The target was a putative thioesterase from Archaeoglobales.

Target sequence: MRLEIEIWFGDVDAFGHVNNVKYARFLETARAKFFLEKFGKLEPTFVIRRLEMDFLVPMFLGETAVVEMWVGNIGNTSWEFLYRITDKASGREVVRARSVQVWVDLRTNTKMPIPEDVRKVLEAERRDEE

Starting antibody Fv, with heavy (HC) and light (LC) chains each numbered sequentially: VH: QVQLQESGPGLVKPSETLSLTCTVSGFSINLQYWHWVRQAPGKGLEWLGVIYGNLDASYNTPFTSRLTISVDTSKNQFSLKLSSVTAADTAVYYCARLKDNAFDHWGQGTLVTVSS VL: EIVLTQSPDFQSVTPKEKVTITCRASQSAGNFLHWYQQKPDQSPKLLIKHATQSVSGIPSRFSGSGSGTDFTLTINSLEAEDAATYYCQQINGSPVTFGQGTKLEIK

Predicted starting complex, target first:
Amino acid sequence: MRLEIEIWFGDVDAFGHVNNVKYARFLETARAKFFLEKFGKLEPTFVIRRLEMDFLVPMFLGETAVVEMWVGNIGNTSWEFLYRITDKASGREVVRARSVQVWVDLRTNTKMPIPEDVRKVLEAERRDEE
Amino acid sequence: QVQLQESGPGLVKPSETLSLTCTVSGFSINLQYWHWVRQAPGKGLEWLGVIYGNLDASYNTPFTSRLTISVDTSKNQFSLKLSSVTAADTAVYYCARLKDNAFDHWGQGTLVTVSS
Amino acid sequence: EIVLTQSPDFQSVTPKEKVTITCRASQSAGNFLHWYQQKPDQSPKLLIKHATQSVSGIPSRFSGSGSGTDFTLTINSLEAEDAATYYCQQINGSPVTFGQGTKLEIK
């Protein structure tokens, strides 16, 4: 999964750098786009249990972020998304991230095994990348 | 181990197109950042542009109208085309990999001379 | 565009001396500045990454310091094989830019 996001005035802080909170929103956009593309719906039935982000290099107004997302380890009820955000114009890596999603029944907030049709899609997008 | 090797004609006539290929071995070219850098004789290093595997290329501003960078994933190669060359384009051309935000691997370089 | 200006352009040096090369950025590069060594007829070789971080396989006599706009490469006991041209390079913003180079020769 890849997407491009243009950096605007609302994304930068007083020092001209993209606010670190905005990168988390870029990751959320990648997850939403993934489920829309694979299942035709934006209604995910999972919660985020963990988000880890490393902020390596800043981004600035007018730059374009390239957000890459793929699947890491897949458990019974949970799976990893792995992320890289780079600057389109230079190729520099700006953010490295990992999130853990847990499949749930949203009405009861109870963990559930990943449905087989979802598991197959996740397995097709899995890769072992450092 | 990653190795990069530039190839292409060493002599190009003015106004023609300079065309080079970088062959990558020991690593898949897909979804990685591959750069072109050049160095005119006796001069410093000049960054030309970058490509992301099978994504769009990005170019240094002076070259946006003349430079095309592309990838052939089946051959594990990426290429440079620079149109409308002049003597000012005579240089050693390097391909390089960006990793951890540094150029950790470089090709050996190939001299391209623009001359009648 | 971030312009990198190195000083000096050229230096004739004696073995075992301490050598310093400076790199000044026209606007902040943070710590996203790297140093390369290039010997005649060879490709550039990464020496120091992120202003101060050592690179595997590089002799410990090479060190880097600085952040923001002022950066220094230090060779703490020059050896004859260190005769080369040295470049700083930044990737804090696009385009990627290099300094003009500093040539070291042995006296």
């Amino acid at each position: 999964m890849r997407l491009e996001i243009e950096i605007w005035f609302g994304d930068v802080d007083a020092f001209g750098h993209v606010n670190n909170v905005k990168y988390a929103r870029f990751l959320e956009t990648a997850r939403a786009k993934f489920f829309l593309e694979k299942f035709g719906k934006l209604e995910p039935t999972f919660v985020i249990r963990r988000l880890e982000m490393d902020f390596l290099v800043p981004m600035f107004l007018g730059e374009t972020a390239v957000v890459e997302m793929w699947v890491g380890n897949i458990g019974n009820t949970s799976w990893e998304f792995l992320y890289r955000i780079t600057d389109k114009a230079s190729g520099r890596e700006v953010v490295r991230a990992r999130s853990v999603q847990v499949w749930v029944d949203l009405r009861t907030n109870t963990k559930m095994p990943i449905p087989e049709d979802v598991r197959k899609v996740l397995e097709a997008e899995r890769r072992d990348e450092e | 181990q990653v190795q990069l090797q530039e190839s292409g004609p060493g002599l190009v006539k003015p106004s023609e197109t300079l065309s080079l290929t970088c062959t990558v071995s020991g690593f898949s070219i897909n979804l990685q950042y591959w750069h072109w850098v050049r160095q005119a004789p006796g001069k410093g290093l000049e960054w030309l542009g970058v490509i992301y595997g099978n994504l769009d290329a990005s170019y240094n501003t002076p070259f946006t109208s003349r430079l095309t960078i592309s990838v052939d994933t089946s051959k594990n190669q990426f290429s440079l085309k620079l149109s409308s060359v002049t003597a000012a384009d005579t240089a050693v051309y390097y391909c390089a990999r960006l990793k951890d935000n540094a150029f950790d691997h470089w090709g050996q370089g190939t001299l391209v001379t623009v001359s009648s | 565009e971030i312009v990198l200006t190195q000083s000096p352009d050229f230096q004739s040096v004696t073995p075992k001396e301490k050598v310093t090369i400076t790199c000044r950025a026209s606007q902040s590069a943070g710590n996203f500045l790297h140093w390369y060594q290039q010997k005649p007829d060879q490709s550039p070789k990464l020496l120091i990454k992120h202003a101060t971080q050592s690179v595997s396989g590089i002799p410990s006599r090479f060190s880097g310091s600085g952040s923001g706009t002022d950066f220094t490469l230090t060779i703490n006991s020059l050896e004859a094989e260190d005769a080369a041209t040295y470049y700083c390079q930044q990737i804090n913003g696009s385009p990627v830019t290099f300094g003009q180079g500093t040539k070291l020769e042995i006296k």

Every structure and outcome described here came from computed predictions of the interface, and no affinity was measured.

## Candidate 1: LC 32 and 93

LC Phe32→Asp + Gly93→Ala scored below the starting design, which remained the parent, the best design so far. In CDR-L1, LC Phe32 had rested against target Leu56, Val57 and Pro58, while LC Gly93 in CDR-L3 only grazed target Glu63 and Arg92. The candidate could not be placed reliably on the target. A carboxylate beside that nonpolar patch may have been unfavorable, but the two mutations were not tested separately.

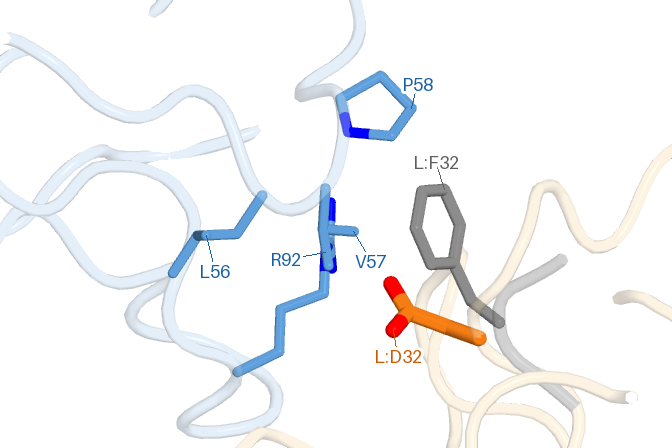
LC Phe32→Asp, laid onto the parent's pose near target Leu56, Val57 and Pro58, with the old side chain gray, the new one orange and target residues blue. Each close-up shows one of several predicted models, with close polar atoms joined by dashes; a bond that most other predictions lack is treated as absent in the text.

## Candidate 2: HC 56 and LC 91

With HC Asp56→Ser + LC Ile91→Leu, predicted affinity was essentially unchanged, and the parent was kept. HC Asp56 in CDR-H2 had formed a salt bridge with target Lys88 but also lay near the like charge of target Glu4. Serine removed both interactions and hydrogen-bonded to the lysine, plausibly an even trade. LC Leu91 lay against target Arg92 as isoleucine had, and a few contacts came and went elsewhere.

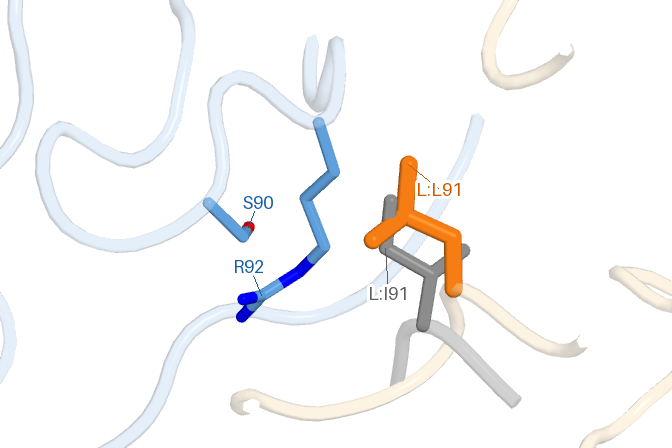
LC Ile91→Leu beside target Ser90 and Arg92.

## Candidate 3: HC 58 and LC 92

HC Ser58→Lys + LC Asn92→Phe was expected to hurt and was set aside. HC Ser58 had hydrogen-bonded to the backbone of target Lys88 and touched target Ala89. LC Asn92 had leaned on target Phe60 while its own backbone bonded to target Arg92. Both replacements were bulkier and might have crowded these loops, but without a dependable model of the complex neither could be singled out.

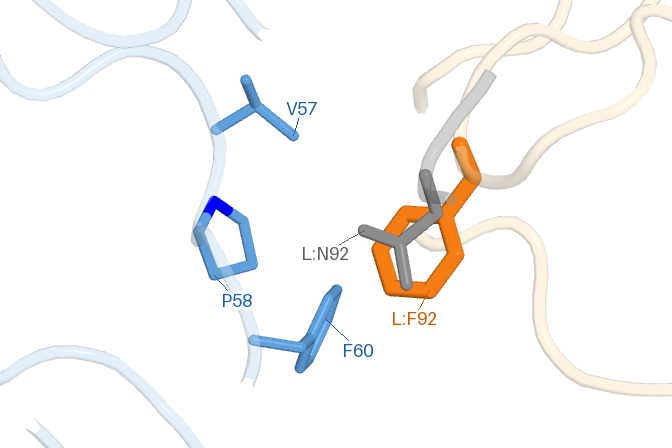
LC Asn92→Phe near target Val57, Pro58 and Phe60.

## Candidate 4: HC 35

Predicted affinity fell with HC His35→Gln, so histidine stayed. This CDR-H1 residue had made only glancing contact with target Ser90, and the mutant's placement was uncertain. Direct contacts did not explain the loss, although the histidine may have supported the neighboring antibody loops.

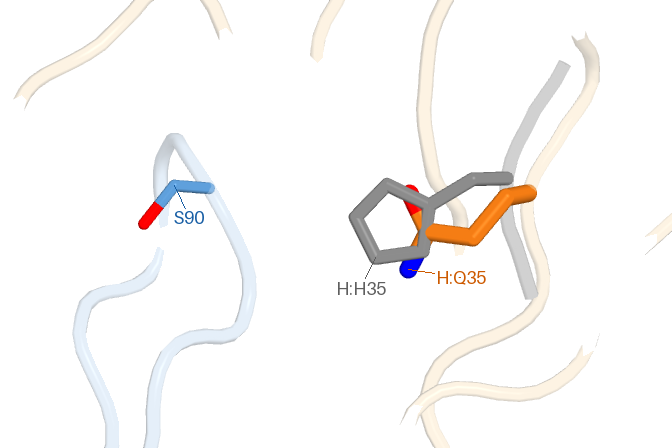
HC His35→Gln near target Ser90.

## Candidate 5: LC 93

Predicted affinity rose with LC Gly93→Arg, and this candidate became the parent. Glycine, lacking a side chain, had scarcely reached target Glu63 and Arg92, whereas arginine settled against target Phe60. Its long aliphatic stem and flat, positive guanidinium group both suit an aromatic ring, which probably accounted for the gain.

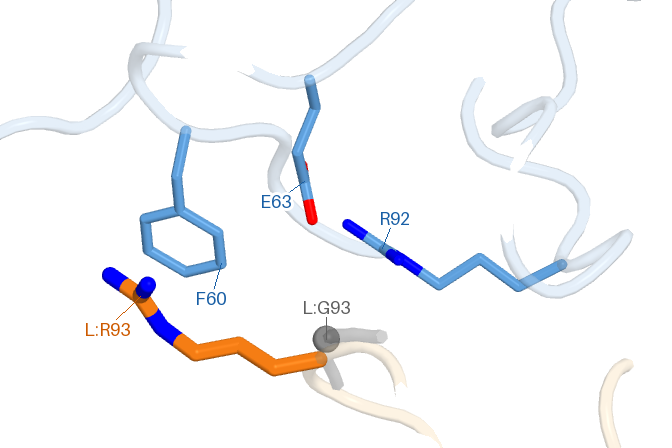
LC Gly93→Arg with target Phe60, Glu63 and Arg92.

## Candidate 6: HC 33

HC Tyr33→Ser scored about level with the parent and was not carried forward. The CDR-H1 tyrosine had hydrogen-bonded to target Thr86 and covered both that residue and target Gly91. Serine still touched the glycine and bonded to its backbone, while HC Tyr52 picked up contact with the threonine. These replacements may have offset the missing ring and the loss of the salt bridge between HC Asp56 and target Lys88.

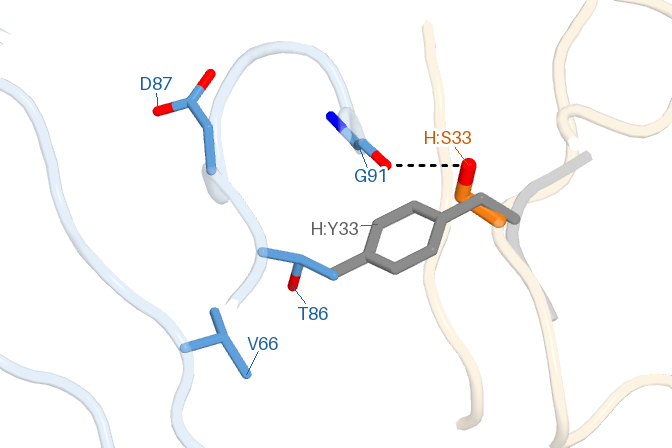
HC Tyr33→Ser among target Val66, Thr86, Asp87 and Gly91.

## Candidate 7: HC 53

The predicted effect of HC Gly53→Glu was positive, and the mutation joined LC Arg93 in the parent. Glycine at this CDR-H2 position had made no consistent contact, but glutamate formed a salt bridge with Arg2 on a target strand. Nearby, HC Leu55 gained contact with target Val66, and HC Asp56 lost both its bridge to target Lys88 and its unfavorable proximity to target Glu4. The new charge pair was the likeliest source of the benefit, perhaps aided by these shifts.

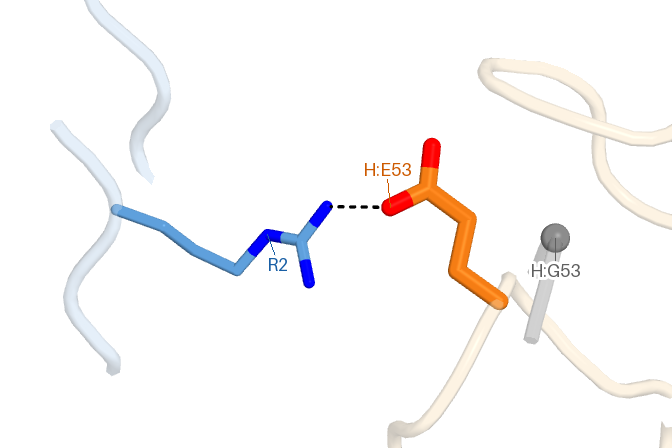
HC Gly53→Glu and target Arg2.

## Candidate 8: LC 93

LC Arg93→Trp scored far below the parent and was dropped. It removed the arginine that had lain against target Phe60, and no trustworthy arrangement of the complex emerged. Pairing two aromatic rings can look attractive, but the broad, rigid indole may not have fitted where a flexible arginine could.

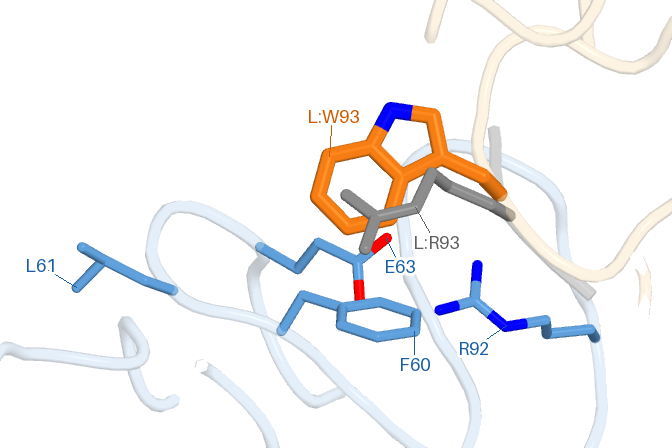
LC Arg93→Trp near target Phe60, Leu61, Glu63 and Arg92.

## Candidate 9: HC 55

Predicted affinity decreased with HC Leu55→Val, and leucine was retained. Leucine had spanned target Arg2 and Val66, while valine, one carbon shorter, reached only the arginine. The salt bridge from HC Glu53 also disappeared, HC Leu98 lost target Gly91, and HC Asp56 again approached target Glu4. Despite a new contact between HC Trp47 and target Ser90, the shorter side chain seemed to seat CDR-H2 less well.

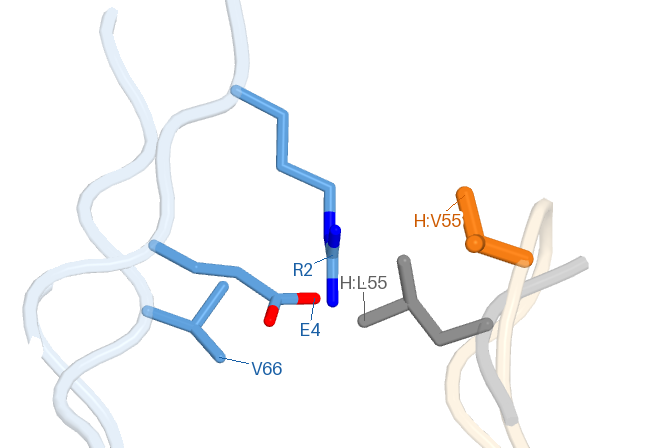
HC Leu55→Val beside target Arg2, Glu4 and Val66.

## Candidate 10: LC 93

LC Arg93→Val had a negative predicted effect, leaving the parent in place. Where arginine had packed against target Phe60, valine merely brushed that ring and target Arg92. Hydrophobic character alone was apparently insufficient, since this short, branched side chain lacked arginine's reach as well as its charge.

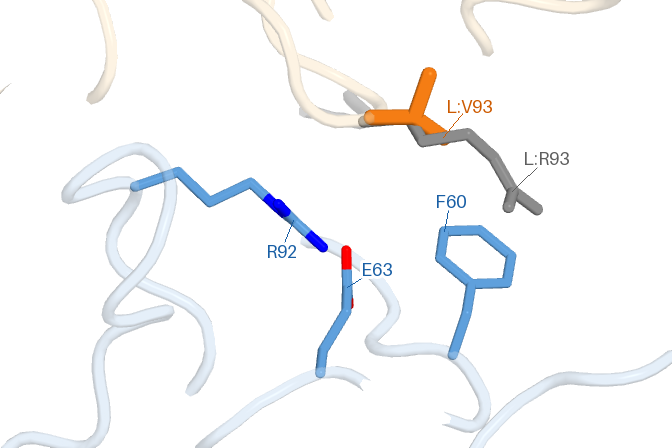
LC Arg93→Val with target Phe60, Glu63 and Arg92.

## Candidate 11: HC 53

HC Glu53→Asn scored below the parent, so glutamate remained. The shorter, neutral amide gave up the salt bridge to target Arg2 and found no lasting partner. HC Tyr52 also lost contact with that arginine, as did HC Leu55 with target Val66. Together with candidate 7, this suggested that the charge pair helped hold the surrounding loop against the target.

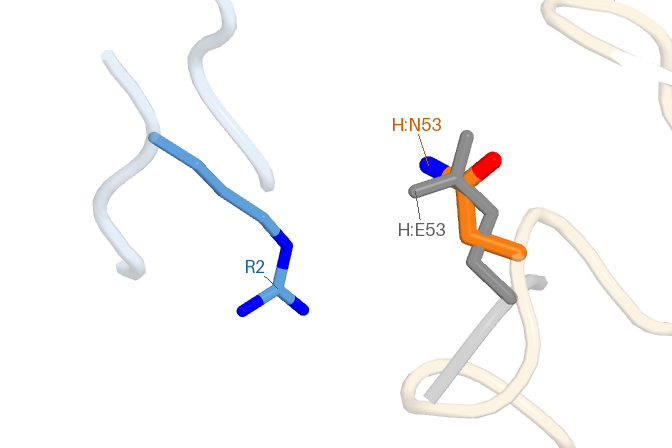
HC Glu53→Asn and target Arg2.

## Candidate 12: LC 93

With LC Arg93→Glu, predicted affinity fell steeply, and the mutation was discarded. Arginine's contact with target Phe60 was given up, and the modelled complex was too uncertain to show what replaced it. Reversing the charge may have introduced repulsion from nearby target Glu63, and a carboxylate is also a poor partner for the face of an aromatic ring.

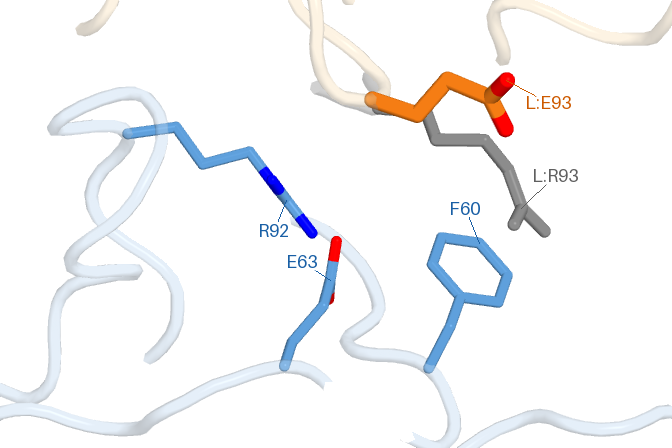
LC Arg93→Glu, laid onto the parent's pose near target Phe60, Glu63 and Arg92.

## Candidate 13: HC 52 and 53

HC Tyr52→Phe + Glu53→Asp was expected to hurt, and neither mutation was kept. In this parent, HC Tyr52 lay against target Arg2 and Glu68 and hydrogen-bonded to target Glu68 and Arg84. Phenylalanine preserved the packing but, lacking the hydroxyl, lost the bonds. Aspartate maintained the salt bridge to target Arg2, and HC Phe27 gained contact with target Glu130. The missing hydroxyl was a plausible cause, although its effect could not be separated from that of the shorter acid.

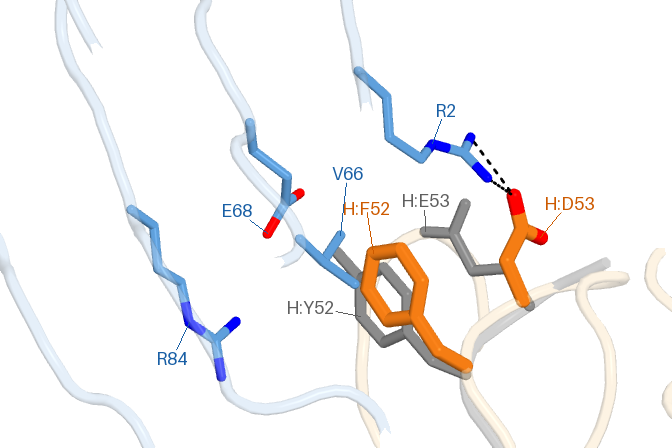
HC Tyr52→Phe + Glu53→Asp among target Arg2, Val66, Glu68 and Arg84.

## Candidate 14: LC 32 and 91

For LC Phe32→Tyr + Ile91→Gln, predicted affinity decreased and the parent stood. Tyrosine kept contact with target Leu56 and Val57 and hydrogen-bonded to the leucine's backbone, but no longer touched target Pro58. Glutamine stayed against target Arg92 and added a bond to the backbone of target Ser90. Polar groups must shed water to enter an interface, and the new bonds may not have repaid that cost and the lost packing.

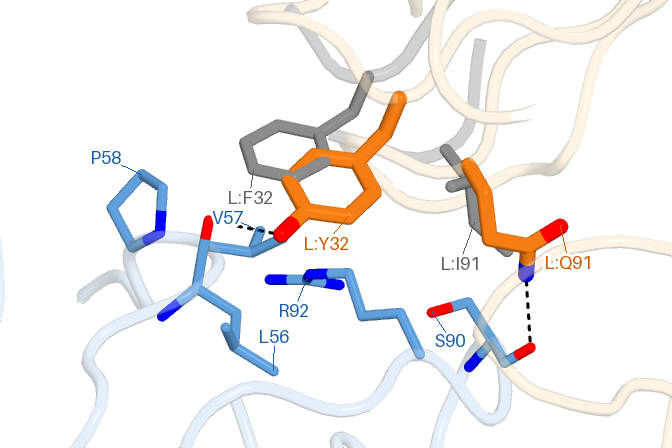
LC Phe32→Tyr + Ile91→Gln with target Leu56, Val57, Pro58, Ser90 and Arg92.

## Candidate 15: HC 31

The predicted effect of HC Leu31→Ile was negative, so leucine stayed in CDR-H1. Both residues hydrogen-bonded to target Arg84 through their own backbone, and the candidate even gained a salt bridge between HC Asp100 and target Arg96. The contacts did not account for this result.

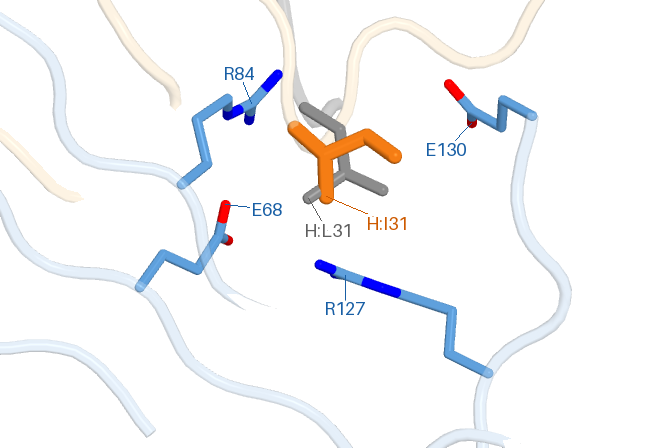
HC Leu31→Ile near target Glu68, Arg84, Arg127 and Glu130.

## Candidate 16: LC 32 and 92

LC Phe32→Asn + Asn92→His scored above the parent and replaced it. Of target Leu56, Val57 and Pro58, which phenylalanine had covered, LC Asn32 touched only the valine. LC His92 took over the proline while keeping the backbone hydrogen bond to target Arg92, and LC Ser94 lost contact with target Ala89. The smaller residue in CDR-L1 may have made room for a ring from CDR-L3, but the gain could be assigned only to the pair.

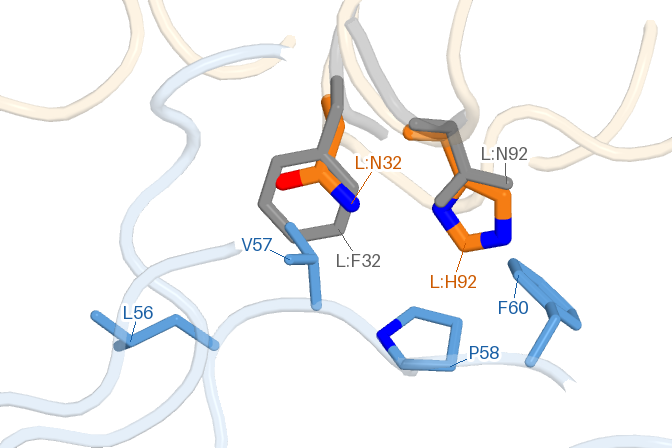
LC Phe32→Asn + Asn92→His beside target Leu56, Val57, Pro58 and Phe60.

## Candidate 17: HC 31

HC Leu31→Asp left predicted affinity about the same and was not adopted. Leucine, which in this parent rested against target Arg127, gave way to an acid that formed a salt bridge with it. The backbone bond to target Arg84 persisted. However, aspartate also sat close to target Glu68, so attraction and repulsion may have cancelled.

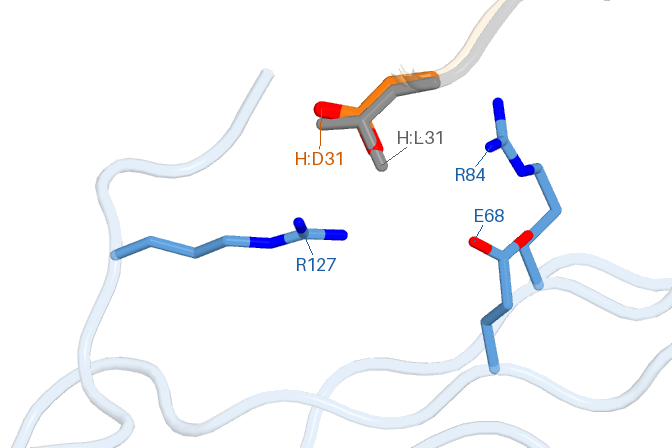
HC Leu31→Asp with target Glu68, Arg84 and Arg127.

## The final design

Candidate 16 was the best overall, carrying HC Gly53→Glu + LC Phe32→Asn + LC Asn92→His + LC Gly93→Arg. It scored far above the starting design, and its interface was predicted with moderate confidence.

Final sequence: VH: QVQLQESGPGLVKPSETLSLTCTVSGFSINLQYWHWVRQAPGKGLEWLGVIYENLDASYNTPFTSRLTISVDTSKNQFSLKLSSVTAADTAVYYCARLKDNAFDHWGQGTLVTVSS VL: EIVLTQSPDFQSVTPKEKVTITCRASQSAGNNLHWYQQKPDQSPKLLIKHATQSVSGIPSRFSGSGSGTDFTLTINSLEAEDAATYYCQQIHRSPVTFGQGTKLEIK

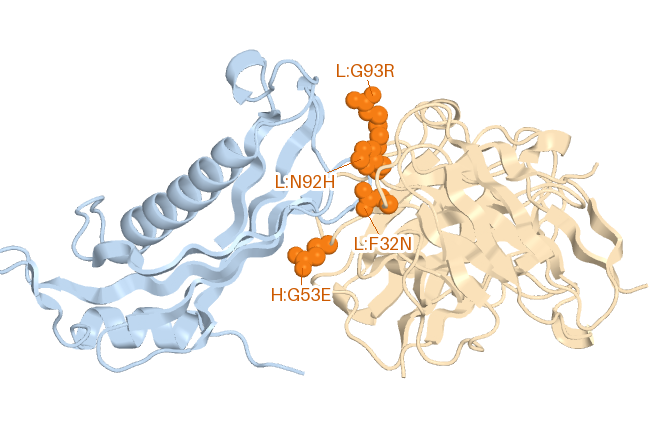
The whole final complex, with the target pale blue, the binder pale orange and side chains that differ from the start shown as orange spheres.

## What the predictions favored

Along the target's strands, the predictions favored complementary charge and sufficient reach. HC Glu53 paired with target Arg2, HC Leu55 spanned target Arg2 and Val66, and HC Tyr52 hydrogen-bonded to target Glu68 and Arg84. HC 31 accepted leucine or aspartate beside target Arg127.

At the target loop bearing Val57, Pro58 and Phe60, the preferred residue at LC 93 was arginine, which is long, flexible and positive. LC Asn32 and His92 were favored as a pair, sharing the valine and proline between them.

The target stretch from Thr86 to Glu93 was held by HC Tyr33, Val50, Ser58, Leu98 and Asn101 and by LC Ile91, through close packing and hydrogen bonds, mostly to the target's backbone. Preferences there were less thoroughly tested, although serine was tolerated at HC 33.

The predictions argued most strongly against tryptophan or glutamate at LC 93. They also disfavored valine at LC 93 or HC 55, asparagine at HC 53, isoleucine at HC 31 and glutamine at HC 35. Added hydrogen bonds or salt bridges brought no predicted benefit in the candidates where they came with lost packing on target Pro58 or a like charge beside target Glu68.